# Recognition of a flavodoxin family protein by a minibinder

The target is a flavodoxin family protein from Actinomycetota.

Target sequence: MDDKYVIAFNSSPRKEKGFTAMVLERFMAGAASEGAETETVYLAGKKIADCLGCTWCWFKTPGMCRHKDDVPALHEKMLSADVIIHASPLYICNMNGIMKRFLDRIMPLAEPYQEYHDGVCTHPHEQNPEIRHVLVSTCGFPGLRNFDPLVLAAERMAEVGGGHLHAAVLFPSSVLLARDPCPAEEQLDYVFRAGREVVGEGISEETVRGYSRPYVEPQAYVDELNELFRVLRENALRKS

Starting binder sequence: EKRKSIALSLAIAMLANFIRNTDDPEKRAAAEQQLQALKDFERNKLNSASNKEILQTSASALEVIPDDIVLYG

Co-folded model of the target and the binder:
Amino acid sequence: MDDKYVIAFNSSPRKEKGFTAMVLERFMAGAASEGAETETVYLAGKKIADCLGCTWCWFKTPGMCRHKDDVPALHEKMLSADVIIHASPLYICNMNGIMKRFLDRIMPLAEPYQEYHDGVCTHPHEQNPEIRHVLVSTCGFPGLRNFDPLVLAAERMAEVGGGHLHAAVLFPSSVLLARDPCPAEEQLDYVFRAGREVVGEGISEETVRGYSRPYVEPQAYVDELNELFRVLRENALRKS
Amino acid sequence: EKRKSIALSLAIAMLANFIRNTDDPEKRAAAEQQLQALKDFERNKLNSASNKEILQTSASALEVIPDDIVLYG
Repeated sequence: MDDKYVIAFNSSPRKEKGFTAMVLERFMAGAASEGAETETVYLAGKKIADCLGCTWCWFKTPGMCRHKDDVPALHEKMLSADVIIHASPLYICNMNGIMKRFLDRIMPLAEPYQEYHDGVCTHPHEQNPEIRHVLVSTCGFPGLRNFDPLVLAAERMAEVGGGHLHAAVLFPSSVLLARDPCPAEEQLDYVFRAGREVVGEGISEETVRGYSRPYVEPQAYVDELNELFRVLRENALRKS
Repeated sequence: EKRKSIALSLAIAMLANFIRNTDDPEKRAAAEQQLQALKDFERNKLNSASNKEILQTSASALEVIPDDIVLYG
């Protein structure tokens, strides 16, 4: 039995009650069903100070940040994982600020030296190409194109780590996830399957296509949302 | 053959999400009552309802949570 460790960092300010958690929980259940040890960290409840750019972790206490907060313990867990998931709602074209503050604290894990290749400069760090990196995200808007800058950021972070982003699990129109029955239940079944596959042979193209299938037509979603809001607003004005 | 309405689905989802997230038991109970009413409307009346009726029914149900409609996060 392969004992994989899957850790997810969820940056939703609503933690387990948010839409990002609804998707992430299905993924994590899939991994757990294959015998993986799973852990979800809700960053909103953690003490995470801003990186100061001070270089203390390079020249005063090599490998250790000067901040005394939750981040060093989170990095220890992360470094022992076989699968690392960054789960963030899409806020203003990218990951939310909570996630970015956490990611900015990575410098203790790198050397101060610089490597320059093909127009890209990086700091040397331990490479582990066997670690699978997964992005999970949700967005209130319909359609997948709003995620493009976030996906690019996740891809670049994985490339700096010496690999590639293994998968992106992206759910637009996210308020509809709260409906019972959920109109995206088939897609969420594929998210469960992705969780099973991530601790095995890797997430297949069929699985990616399955969870990426649209479950609402974007223009119709916008038009009907706007009509609903117009009626709500008209009713409020009549009563006032 | 079963008719579908995105507007009704949105109202149902917004109520369900409010119920999931609220700490106010009085507001939760009001939202649960409206959620059940919308589910009953969907099951029993949607196929024969006009678009105006669907929108007004959906909007009226959401009036119990006008300050707490969450689309993000």

All structures and mutation effects described here are computational predictions, not measurements.

## Helix 1 and its neighbors

The first mutant carries A13V, in helix 1 of the binder, where alanine rests against target residues V175, L176 and R179. It scores far below the starting design, which serves as the baseline until a mutant outranks it. The valine mutant cannot be placed reliably on the target, probably because the site has no room for a branched side chain.

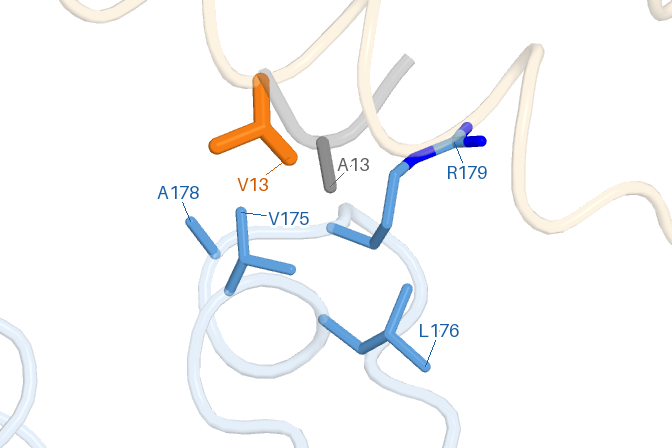
A13V, with the old side chain in gray, the new one in orange, and target residues V175, L176, A178 and R179 in blue. In every panel, a dashed line is a polar contact in that particular model; only those that persist from model to model count as bonds in the text.

M14I replaces a methionine that lies against target F229. The mutant ranks about level with the baseline and is not kept. Isoleucine only grazes target V175 and F229, which suggests that close packing from this position contributes little.

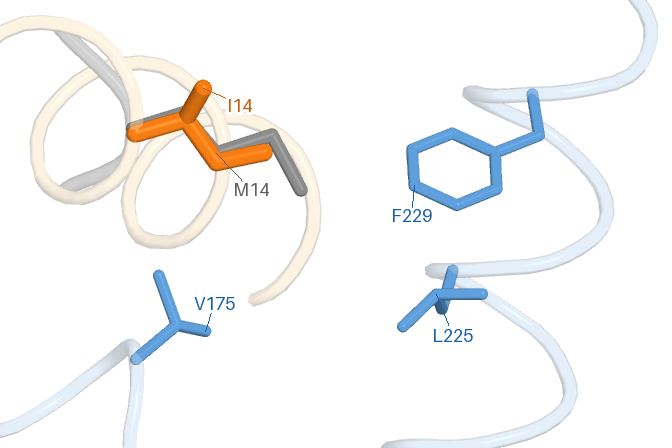
M14I beside target V175, L225 and F229.

I12K changes an isoleucine that leans on target R179, while Q56T, in helix 3, changes a glutamine that brushes target V231 and N235. Together they rank far lower. K12 puts a positive charge beside R179, and T56 has no lasting contact. Binder S9 gains a hydrogen bond to R179, but binder E42 loses its salt bridge to that arginine and M14 leaves target F229. Repulsion is a plausible cause, though neither mutation is tested alone.

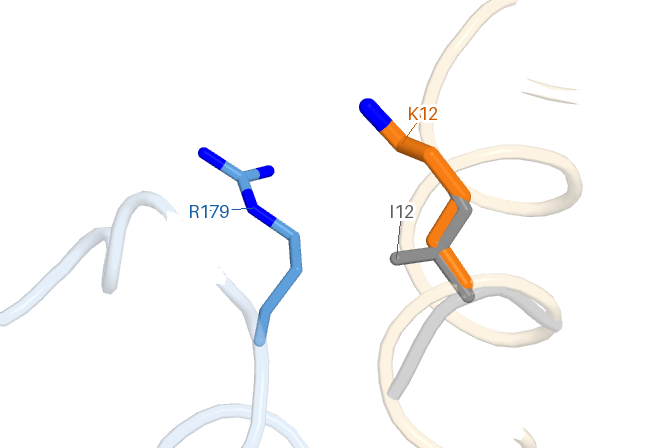
I12K next to target R179.

I6K alters an isoleucine nestled among target V216, A220, Y221 and E224, with its backbone hydrogen-bonded to E224. The change is computed to be strongly unfavorable, and no dependable arrangement of the complex emerges. Placing a charge on this largely nonpolar patch likely costs more than the nearby glutamate can repay.

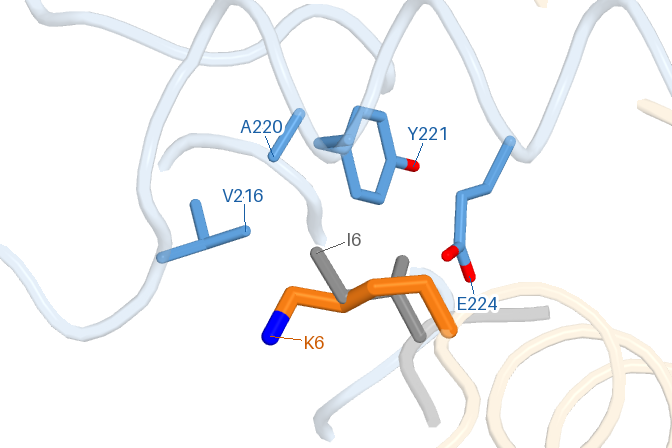
I6K among target V216, A220, Y221 and E224.

I12D and E42Q both change partners of target R179: the isoleucine lies against it, and the helix 2 glutamate forms a salt bridge with it. This mutant scores below the baseline. D12 touches the arginine without forming an ion pair, and Q42 offers only a hydrogen bond. Binder M14 loses target F229, while binder N21, K39 and V70 gain contacts with target K17, D180 and F19, respectively. The acid at position 12 apparently does not substitute for the one at 42, although either mutation could be responsible.

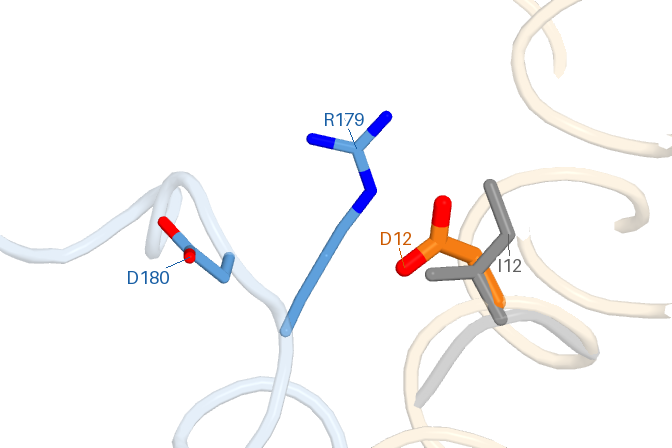
I12D with target R179 and D180.

A13I and M14F enlarge both the alanine facing target V175, L176 and R179 and the methionine on target F229. The pair ranks far worse and yields no trustworthy placement. Phenylalanine may share the blame, but the resemblance to A13V points again to crowding at position 13.

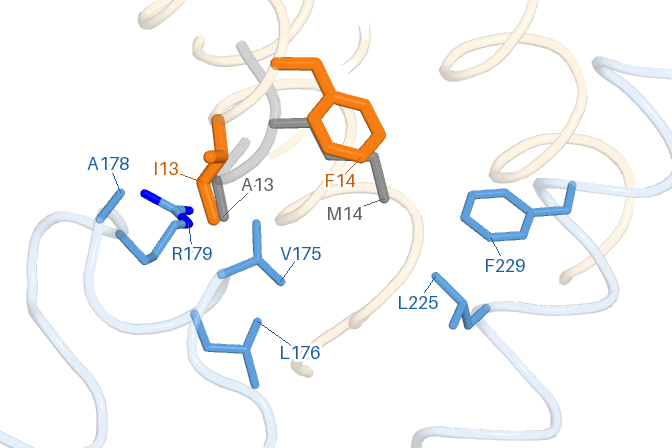
A13I and M14F with target V175, L176, A178, R179, L225 and F229.

A7E changes an alanine whose backbone hydrogen-bonds to target E224, and L62Y changes a helix 3 leucine seated on target L228 and L232. The result scores far below the baseline, with a structure too uncertain to read. Glutamate may be repelled by E224, tyrosine may be too bulky for the leucine patch, or both.

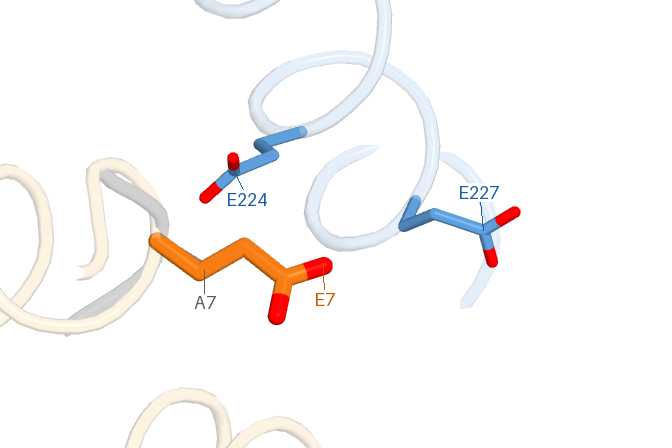
A7E near target E224 and E227.

## The target's arginines and the binder's tail

N21D puts an acid in place of a helix 1 asparagine that hydrogen-bonds to the backbone of target K17. It ranks lower than the baseline. D21 forms a salt bridge with target R14 and bonds to K17 through its own backbone, while binder N17 and V70 pick up target R14 and F19, respectively. Aspartate lacks the amide that donates a hydrogen bond to a backbone carbonyl, and that loss may outweigh the gains.

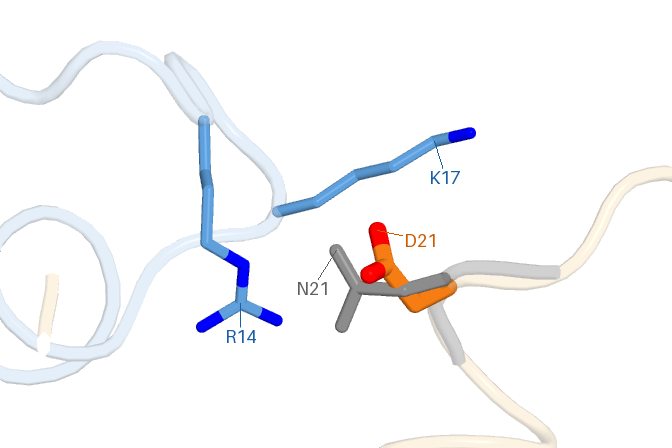
N21D with target R14 and K17.

S9D changes a helix 1 serine touching target R179, and Y72G removes a ring in the binder's C-terminal tail that rests on target G140. The mutant ranks higher, and both mutations enter the baseline. D9 adds a salt bridge to R179. G72 makes only glancing contact, but its neighbor L71 gains backbone hydrogen bonds to target S174 and V175 and reaches target L225. The benefit could come from the ion pair, from a flexible tail that settles closer, or from both.

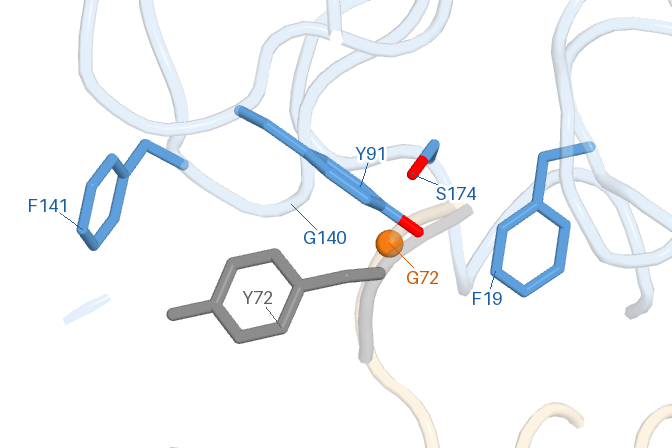
Y72G with target F19, Y91, G140, F141 and S174.

P66R replaces a proline, in the loop after helix 3, that has no persistent contact with the target. The mutation is computed to be favorable and is carried forward. R66 lies along target L232 and A236, and binder L71 gains packing against target V175. No salt bridge appears, so the arginine probably helps through its long aliphatic stem, or by releasing a backbone that proline constrains.

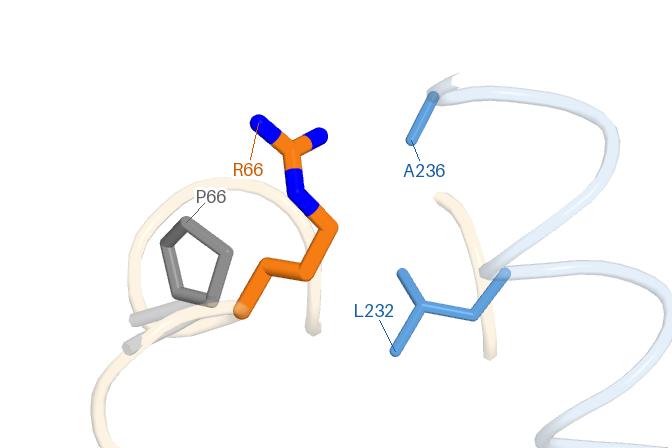
P66R alongside target L232 and A236.

## The target helix around Y221 and E224

L10I reshapes a helix 1 leucine that contacts target L176, Y221 and L225, and K39R changes a helix 2 lysine that just reaches target D180. The ranking is essentially unchanged, so the baseline stands. I10 keeps Y221 and L225 and trades L176 for target L228. R39 hydrogen-bonds to the D180 backbone but sits near the like charge of target R179, and binder L71 loses its hold on target V175. Gains and losses may simply cancel.

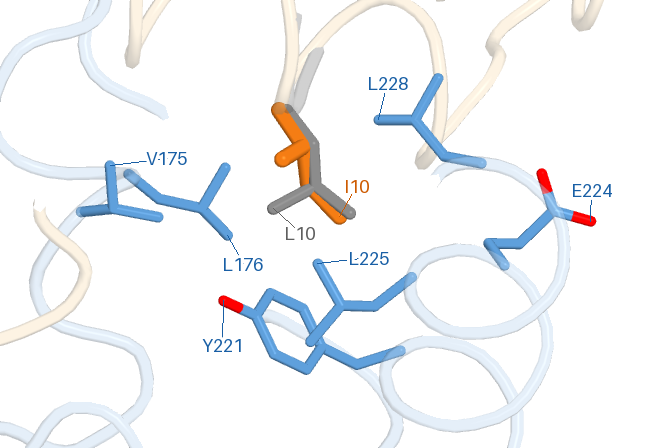
L10I among target V175, L176, Y221, E224, L225 and L228.

I6M changes the isoleucine on target V216, A220 and E224. It comes with L71A, which shortens the tail leucine that contacts target V175, L225 and F229 and bonds through its backbone to S174 and V175. The combination ranks worse. M6 still covers much of its patch, though binder A7 loses its bond to E224. A71 gives up all of the leucine's contacts and merely skims target G140. The tail is the likelier cause, since the leucine side chain may hold the backbone in position for hydrogen bonding, but the effects are not separated.

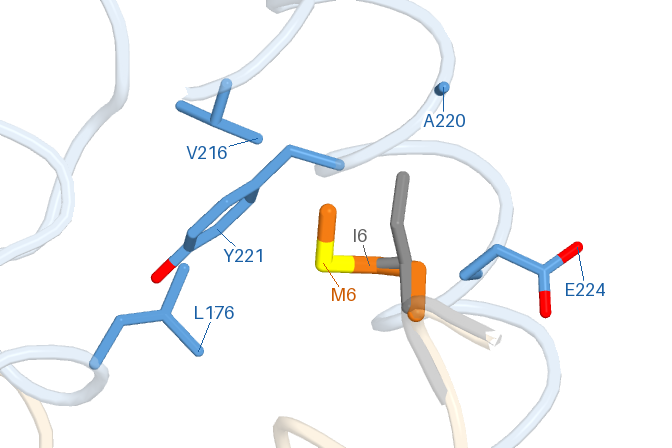
I6M with target L176, V216, A220, Y221 and E224.

A7D replaces the alanine whose backbone bonds to target E224, and I69V trims a tail isoleucine lying on target F229. This mutant scores far below the baseline. V69 still reaches F229, whereas D7 presses against target E224 and L228, bringing negative charges together. Packing shifts around binder L10 and L55, and binder M14 and A59 lose target F229 and L232, respectively. Repulsion by E224 would fit both A7D and A7E, although each comes with a second mutation.

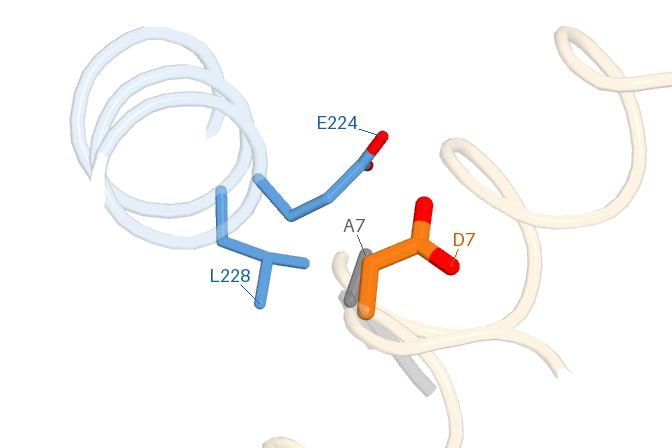
A7D against target E224 and L228.

## The target's R14 loop and the interface rim

N17D changes a helix 1 asparagine resting on target F19, and L46F changes a helix 2 leucine with no stable target contact. The pair scores above the baseline, and both are kept. D17 stays on F19 and adds a salt bridge to target R14. Binder N21 also settles against R14, A13 reaches target A178, and the I6 backbone bonds to target E224. Because F46 makes no lasting contact either, the new ion pair is the more likely explanation, though an indirect effect of phenylalanine remains possible.

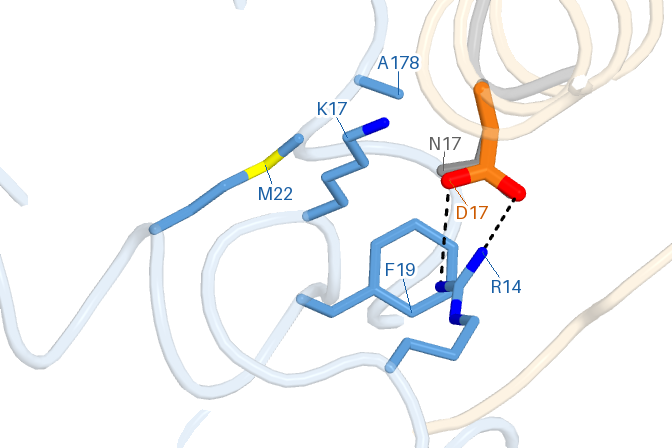
N17D with target R14, K17, F19, M22 and A178.

R20W replaces an arginine that hydrogen-bonds to the backbone of target E16 and K17 and lies against K17 and M22. Alongside it, N21E replaces the asparagine that touches target R14 and bonds to the K17 backbone. The change is computed to be unfavorable. W20 retains K17 but loses E16 and M22. E21, like D21 earlier, gains a salt bridge to R14 while giving up the side-chain bond to the K17 backbone. Both results suggest that this loop prefers hydrogen-bond donors here, though the share of each mutation is unknown.

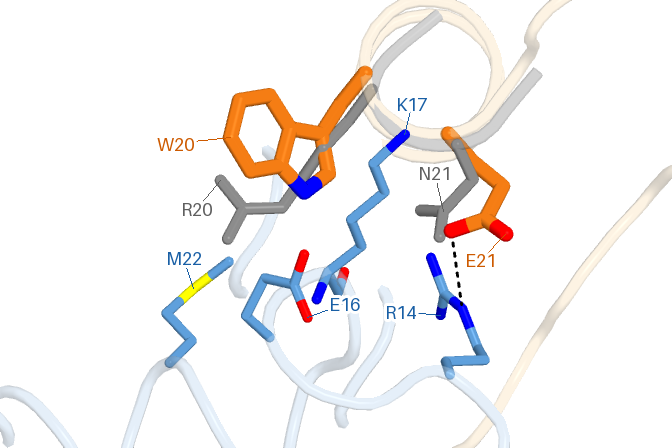
R20W and N21E with target R14, E16, K17 and M22.

E63G removes a helix 3 glutamate that hydrogen-bonds to target N235 and pairs with target K239, while V70T alters a tail valine touching target R14. The mutant scores about the same as the baseline and is not adopted. G63 only brushes target L232, and T70 lightly touches target R14, F19 and V175. The lost contacts do not explain the unchanged rank; they may be too exposed to water to matter much.

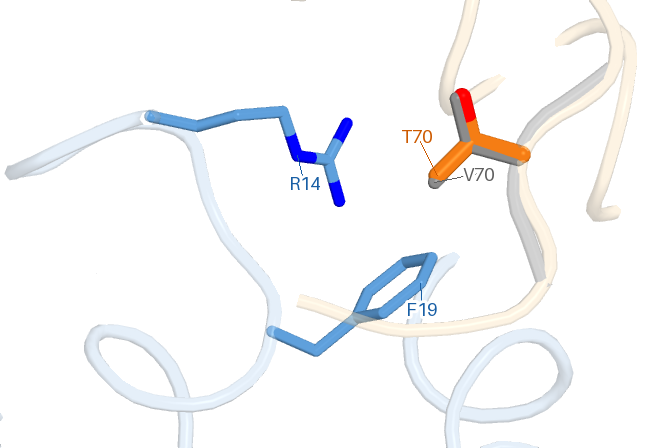
V70T near target R14 and F19.

## The interface as a whole

The best design carries S9D, N17D, L46F, P66R and Y72G. It ranks far higher than the starting design, and its interface is predicted with confidence.

Final binder sequence: EKRKSIALDLAIAMLADFIRNTDDPEKRAAAEQQLQALKDFERNKFNSASNKEILQTSASALEVIRDDIVLGG

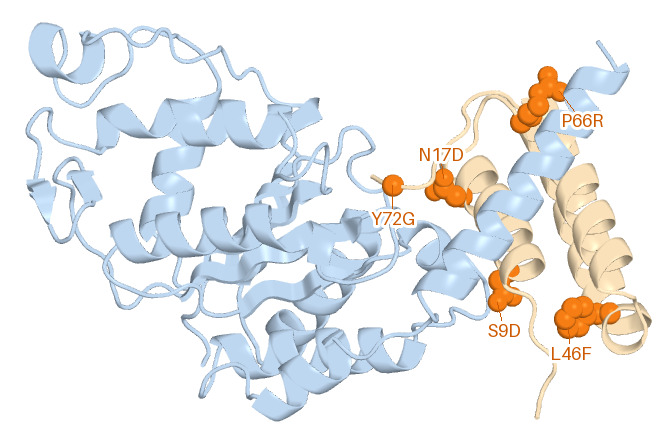
The final complex, with the target in pale blue, the binder in pale orange, and side chains that differ from the start as orange spheres.

The predictions favor a binder whose helix 1 presents a closely fitted nonpolar face. That means a hydrophobic residue at position 6 for target V216 and Y221, leucine or a similar side chain at 10 for target Y221 and L225, and small alanines at 7 and 13. Binder L62 and R66 extend the packing along target L228, L232 and A236. In the tail, the preferred arrangement has leucine at 71 followed by glycine, with the backbone bonded to target S174 and V175.

Around this core, the higher-ranking designs place acids at binder positions 9 and 42 for target R179, and at 17 for target R14. They keep binder R20 and N21 as donors to the backbone of the target's loop. Binder positions 14, 39, 63 and 70 appear more forgiving.

The predictions argue against branched side chains at 13, lysine at 6 and acids at 21, even when these form a salt bridge. On the weaker evidence of paired mutations, they also disfavor acids at 7, either charge at 12, tryptophan at 20 and a shortened side chain at 71.